The surface covered by our binder ran across strands, loops and short stretches of helix on a tail fiber assembly protein from Enterobacterales.

The target's sequence was: MNYYYSATTNAFYPVSMKPDYVAAGTFPDDARLVDDSVFDAFSVGKDGKVRVAGADGLPVWGDIPPPTPEALREQAESQKRQLLRKAAEIIAPLQDAVDLDMATKEEKAALLA

We started from this 71-residue minibinder: QMEELMEEIREEVEANPDMTPLEVEKYARRLAKEYKESMGQEEAYQMQYNFNDKGMPELMAYVAKLRKEAQ

Here is the predicted structure of the unmutated complex.
């Protein structure tokens, strides 16, 4: 067995890395060794499902919860911030290209050299 | 998505050789949270699993390797 699973964190922890997690203070008290087949079955995604901690302390597949109104608002605001950042990154290079095209033929040749 | 996250974390670790393992973990979790906030719910849950189960162990091993080579 090569992995611990923690119902508290809903995460697997490699046995070889336990000392590192303990040193960082992030190794869960409820971590338990699990068969490698548990890791293989639940360490990859499953379409339309989410991994959750089962009542027995092992992972199970559950349904994706609906977003709260607050989560939807936060998602929309995050997407807006990303679009504004991406727009700024695009505008700056495009502005440089426009300025270059507006330069005289002589100035443009010098800049391109 | 997760490969882009891991690359950005590795670049920060390489640029800051004095970061402790705890500081690296804290930075990595913060950046992972930012990536998840730009995703749909299913993608965010799947990224959380991959980060917790594979990404973080690989990062901690990488940091340990870099610190050993620096000695």
């Amino acid at each position: 067995m090569n992995y611990y699973y923690s119902a508290t964190t809903n995460a697997f922890y490699p046995v070889s890395m336990k000392p590192d997690y303990v040193a960082a203070g992030t190794f869960p008290d409820d971590a338990r060794l699990v068969d490698d087949s548990v890791f293989d079955a639940f360490s990859v995604g499953k379409d339309g499902k989410v991994r959750v901690a089962g009542a027995d302390g092992l992972p199970v597949w559950g349904d994706i919860p609906p977003p709260t109104p607050e989560a939807l608002r936060e998602q929309a605001e995050s997407q807006k911030r990303q679009l504004l950042r991406k727009a700024a990154e695009i505008i700056a290079p495009l502005q440089d290209a426009v300025d270059l095209d507006m330069a005289t033929k002589e100035e443009k040749a010098a800049l391109l050299a | 998505q997760m490969e882009e996250l891991m690359e950005e974390i590795r670049e920060e670790v390489e640029a800051n050789p004095d970061m402790t393992p705890l500081e690296v973990e804290k930075y990595a979790r913060r950046l992972a949270k930012e990536y998840k906030e730009s995703m749909g719910q299913e993608e965010a849950y799947q990224m959380q699993y991959n980060f917790n189960d594979k990404g973080m162990p690989e990062l901690m091993a990488y940091v340990a390797k870099l610190r050993k080579e620096a000695q």

Every structure and effect you will hear about was computed, and none was confirmed by experiment. Each mutant was built on the best design so far, the current lead, and compared with it.

For predicted binding, M60F was beneficial. In the binder's third helix, Met60 had only grazed the target's Met17, whereas Phe60 lay against Asp20, Tyr21 and Ala24. The ring probably covered this helical patch more fully, and the mutant became the current lead.

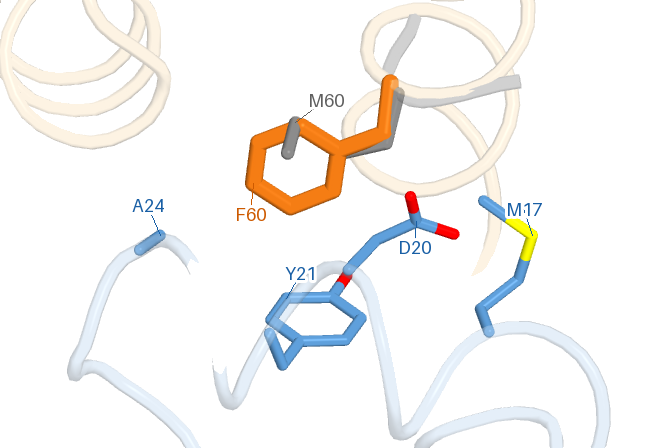
Here is M60F near the target's Met17, Asp20, Tyr21 and Ala24, with the old side chain gray, the new one orange and target residues blue. Only one of the repeated predictions is pictured each time, with dashes for its possible hydrogen bonds; the description keeps to bonds found in a majority of the models.

The E42D mutant was a weaker binder in the prediction, with no reliable placement on the target. The binder's Glu42, though near the like charge of the target's Asp47, had hydrogen-bonded to the Gly48 backbone and touched Ile64. Aspartate, one carbon shorter, may have kept the repulsion while losing that reach.

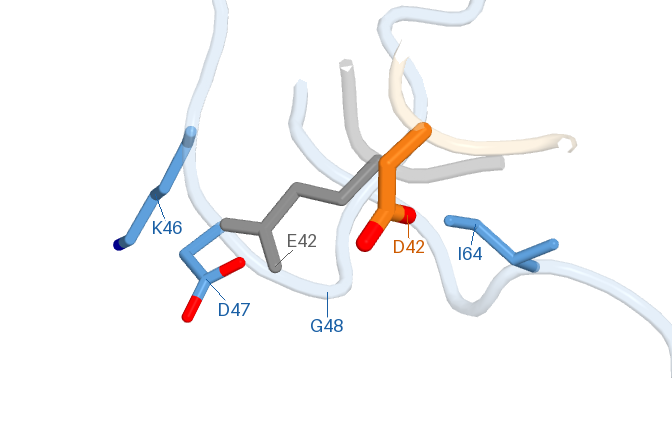
E42D is shown with the target's Lys46, Asp47, Gly48 and Ile64.

With N50W and F60Q together, the modelled interaction was badly undermined, and no trustworthy pose emerged. The binder's Asn50 had just brushed the target's Ser43, while Phe60 had covered the Tyr21 patch. Added bulk at 50 or polarity at 60 could have been responsible.

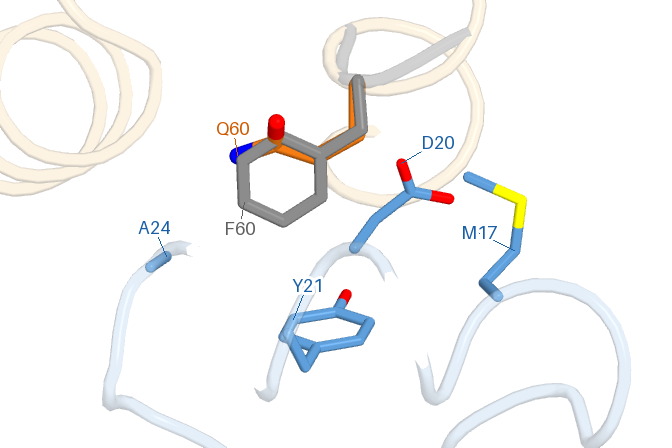
F60Q is laid onto the earlier design's pose, beside the target's Met17, Asp20, Tyr21 and Ala24.

Next came K54R, predicted to bind about as tightly as the current lead. The binder's Lys54 had scarcely reached the target's Ser43, and arginine kept the charge without finding a steady partner. Elsewhere, the binder's Ser38 gained a hydrogen bond to the target's Gln82. The change was set aside.

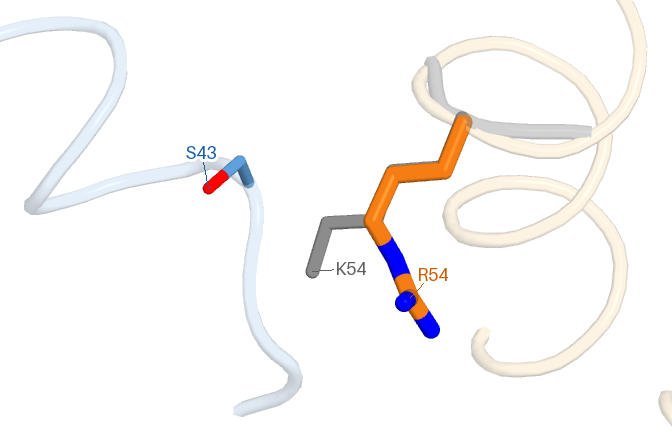
K54R appears with the target's Ser43.

Y45W seemed strongly unfavorable to computed binding. The binder's Tyr45 had nestled against the target's Val50 and Pro65, but with tryptophan the complex could not be modelled reliably. Perhaps the double ring was too large for that nonpolar niche.

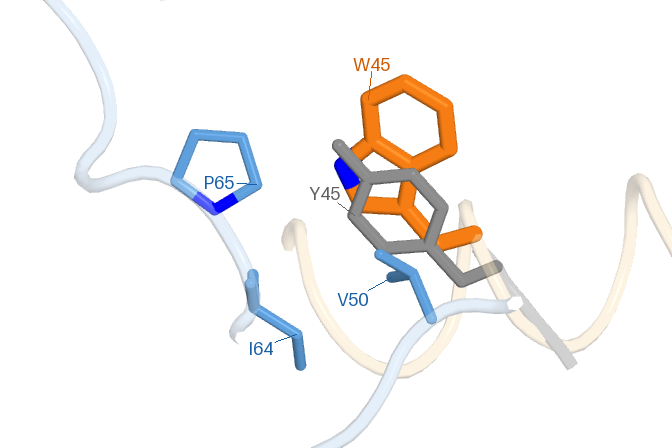
Y45W is drawn among the target's Val50, Ile64 and Pro65.

The pair L22I and D53V was very harmful to predicted binding, leaving the pose uncertain. The binder's Leu22, in its second helix, had only skimmed the target's Ala24 and Thr26. Its Asp53 had formed a salt bridge with the target's Arg51, touched Phe12 and hydrogen-bonded to that residue's backbone. Valine can make neither polar bond, so it was the likelier cause, though it was not tested alone.

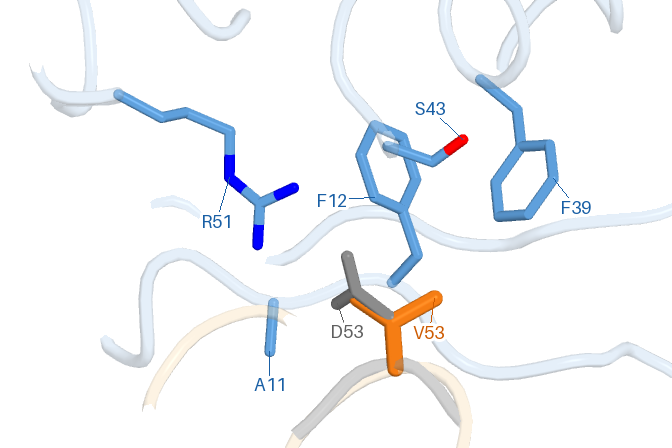
D53V is laid onto the earlier design's pose, near the target's Phe12 and Arg51.

The mutant carrying Y49N and K54R came out as a stronger predicted binder and became the current lead. The binder's Tyr49 had touched the target's Val50 and Arg51 and bonded to the Arg51 backbone; Asn49 simply rested against Arg51. Arg54 now hydrogen-bonded to both the backbone and side chain of the target's Ser43. Since K54R alone had been neutral, the gain needed Y49N, possibly because the smaller residue let arginine settle in.

Farther off, the binder's Glu4, Glu34 and Ser38 gained polar links to the target's Lys86, Ser78 and Gln82, respectively, while Phe60 lost touch with Ala24.

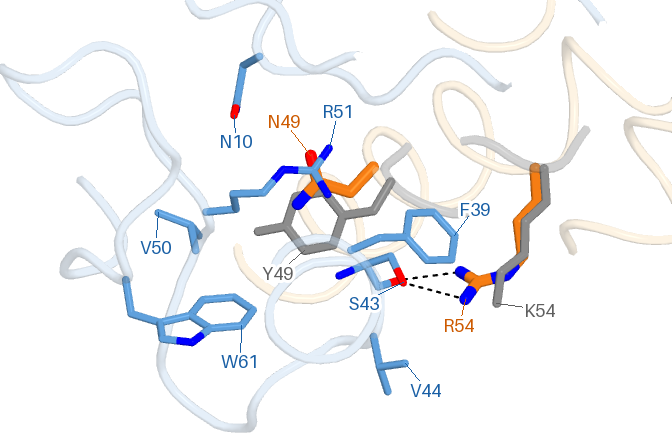
Y49N and K54R are shown with target residues including Ser43, Val50 and Arg51.

With E25L and D53W, the computed interaction was severely weakened, and the binder found no dependable position. Leucine could not reproduce the hydrogen bond from the binder's Glu25 to the target's Thr26, and tryptophan put bulk where Asp53 had paired with Arg51. Either loss might have sufficed.

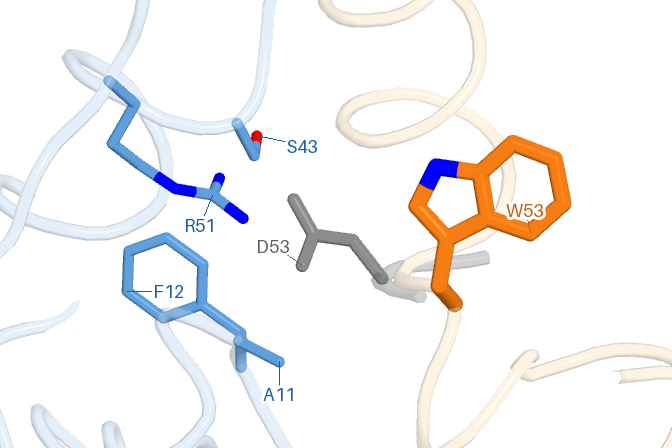
D53W is laid onto the earlier design's pose, with the target's Ala11, Phe12, Ser43 and Arg51.

E34S with S38L gave a binder expected to hold about as tightly as the current lead. Both lay in the binder's second helix. Position 34 lost its links to the target's Ser78 and Arg85, and position 38 traded hydrogen bonds to Gln79 and Gln82 for glancing contact with Ser78 and Gln82. Those polar bonds apparently contributed little overall, and we kept neither change.

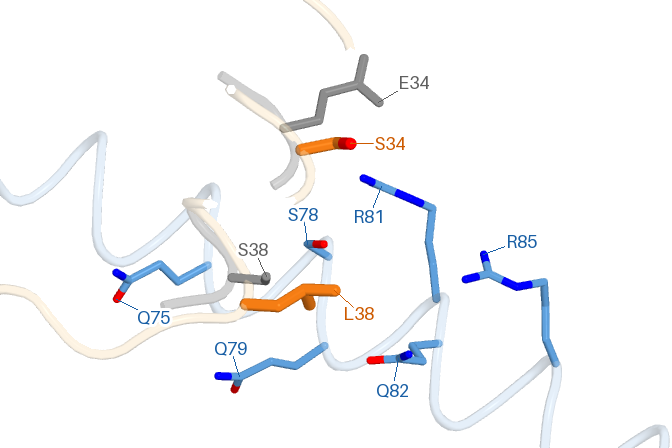
S38L and E34S are seen with target residues including Ser78, Gln79, Gln82 and Arg85.

Together, Q46N, M56I and Y62F appeared favorable to modelled binding, and all were carried forward. The binder's residue 46 shifted its faint contact from the target's Lys46 to Gly45 and Lys49. Ile56 leaned on the target's Tyr21 as methionine had, and residue 62 still had no steady partner. The binder's Glu34 even lost its links to Ser78 and Arg85, so the contacts did not explain the gain.

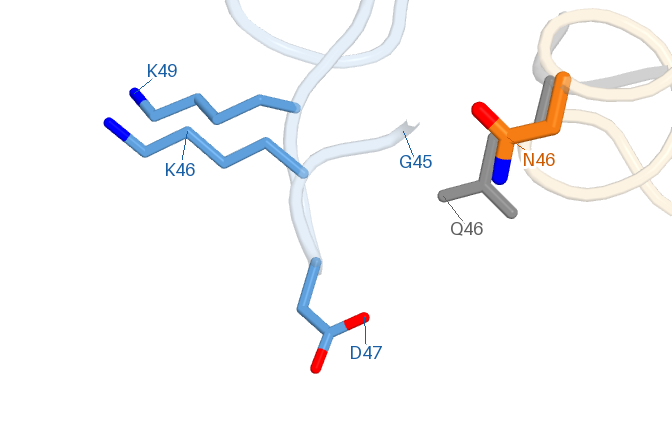
Q46N is pictured with the target's Gly45, Lys46, Asp47 and Lys49.

For predicted binding, F60L was helpful, and it entered the current lead. Leucine kept phenylalanine's contacts with the target's Asp20 and Tyr21. The binder's Pro57 now reached the target's Met17, although its Leu22 slipped away from Ala24. Nonpolar shape, then, seemed to matter more than aromaticity, with compact leucine perhaps letting the helix sit closer.

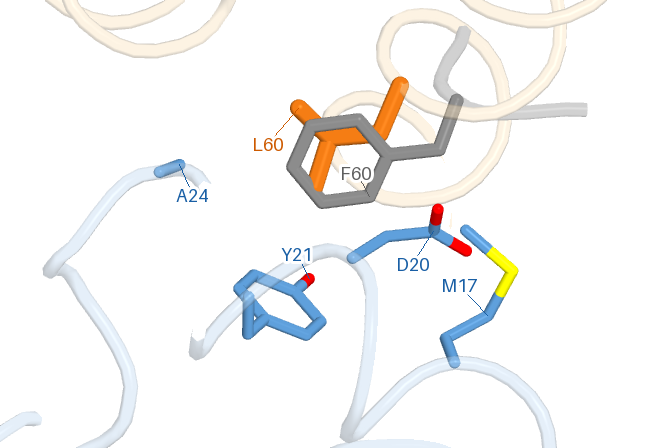
F60L is shown beside the target's Met17, Asp20, Tyr21 and Ala24.

The Y45I and I56R mutant was a far weaker binder in the model. The binder's Ile45 still touched the target's Val50 and Pro65 but lost Ile64, while Arg56 brought a charge against the target's Tyr21. The binder's Glu25 also lost its hydrogen bond to Thr26, and Pro57 left Met17. An underfilled niche or a misplaced charge could have been the cause.

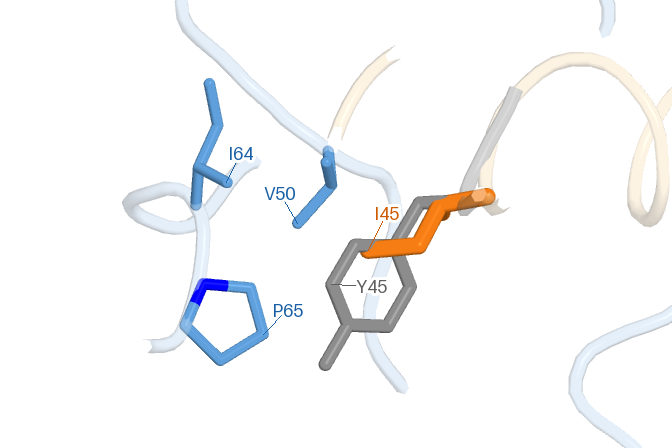
Y45I appears with the target's Val50, Ile64 and Pro65.

With S38V, M39Q and L60Q, the predicted interaction was greatly weakened, and no credible pose remained. The binder's Ser38 had hydrogen-bonded to the target's Gln82, and the backbone of its loop residue Met39 to Gln75. Leu60 had covered Asp20 and Tyr21. Glutamine at 60 had now featured in two heavy losses, which made it a suspect, but never on its own.

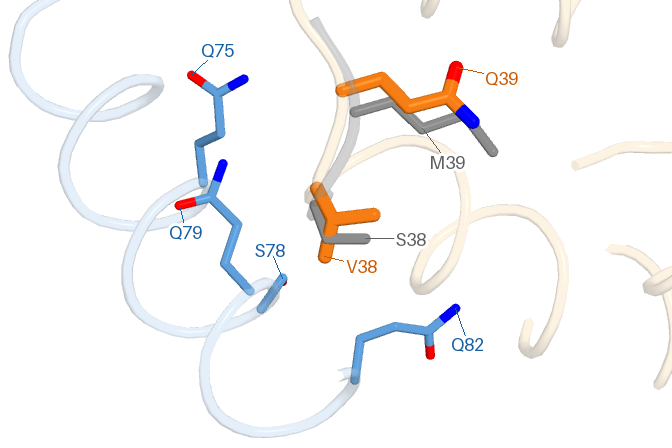
S38V and M39Q are drawn with the target's Gln75, Ser78, Gln79 and Gln82.

We then came to P21L, predicted to bind more loosely than the current lead. The binder's Pro21 had touched the target's Ala24, and leucine reached Ala23 as well, but the binder's Tyr45 lost Ile64. Proline often suits the start of a helix, and its rigidity may have been worth more than the extra contact.

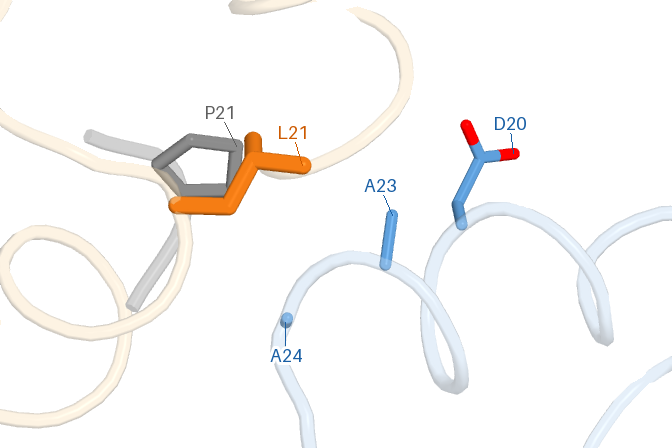
P21L is shown near the target's Asp20, Ala23 and Ala24.

A32L appeared highly unfavorable to computed binding. Neither residue at this position in the binder's second helix made steady contact with the target, so the interface offered no explanation. Leucine may have crowded the binder's own fold.

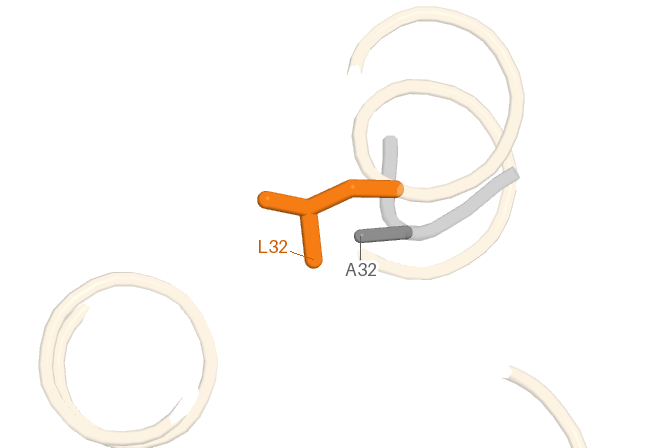
A32L is shown with no target residue close enough to draw.

For predicted binding, Y35L with E37L was beneficial, and both were kept. The binder's residue 35 had no steady target contact before or after. Its Glu37 had touched Ser78 and paired with Arg81, but sat near the like charge of the target's Glu74; Leu37 lay along Glu74, Gln75 and Ser78. The binder's Lys33 and Glu34 now formed salt bridges with Glu74 and Arg81, respectively, and its Ala61 reached Met17, while Met39 lost its bond to Gln75. Relief of repulsion was plausible, although neither change was isolated.

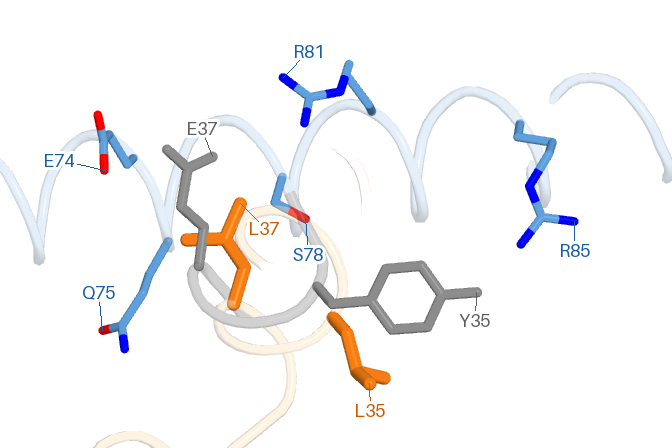
E37L and Y35L are shown with target residues including Glu74, Gln75, Ser78 and Arg81.

That mutant was the best overall, predicted to bind far better than the start, with a confidently modelled interface. It carried Y35L, E37L, Q46N, Y49N, K54R, M56I, M60L and Y62F.

Its sequence was: QMEELMEEIREEVEANPDMTPLEVEKYARRLAKELKLSMGQEEAYNMQNNFNDRGIPELLAFVAKLRKEAQ

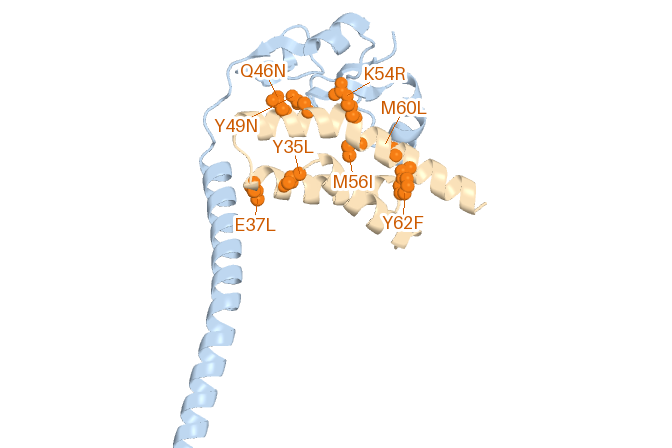
The whole final complex is shown with the target pale blue, the binder pale orange and side chains that differ from the start as orange spheres.

So what did this target want? The predictions favored a third helix with tyrosine at 45 against the target's Val50, Ile64 and Pro65, glutamate at 42 reaching Gly48, and nonpolar residues at 56 and 60 over Tyr21, with leucine best at 60. Between them, the favored designs kept Asp53 at Phe12 and Arg51, and paired a small polar Asn49 with Arg54 bonding to Ser43. On the second helix, they kept Pro21 and a small Ala32, and placed Leu37 against the target's helix, near salt bridges to Glu74 and Arg81.

The predictions argued against shortening Glu42, enlarging Tyr45 or Ala32, and putting leucine at 21. More tentatively, since these changes came with others, they disfavored removing the acid at 53, shrinking Tyr45, and facing Tyr21 with charged or polar side chains.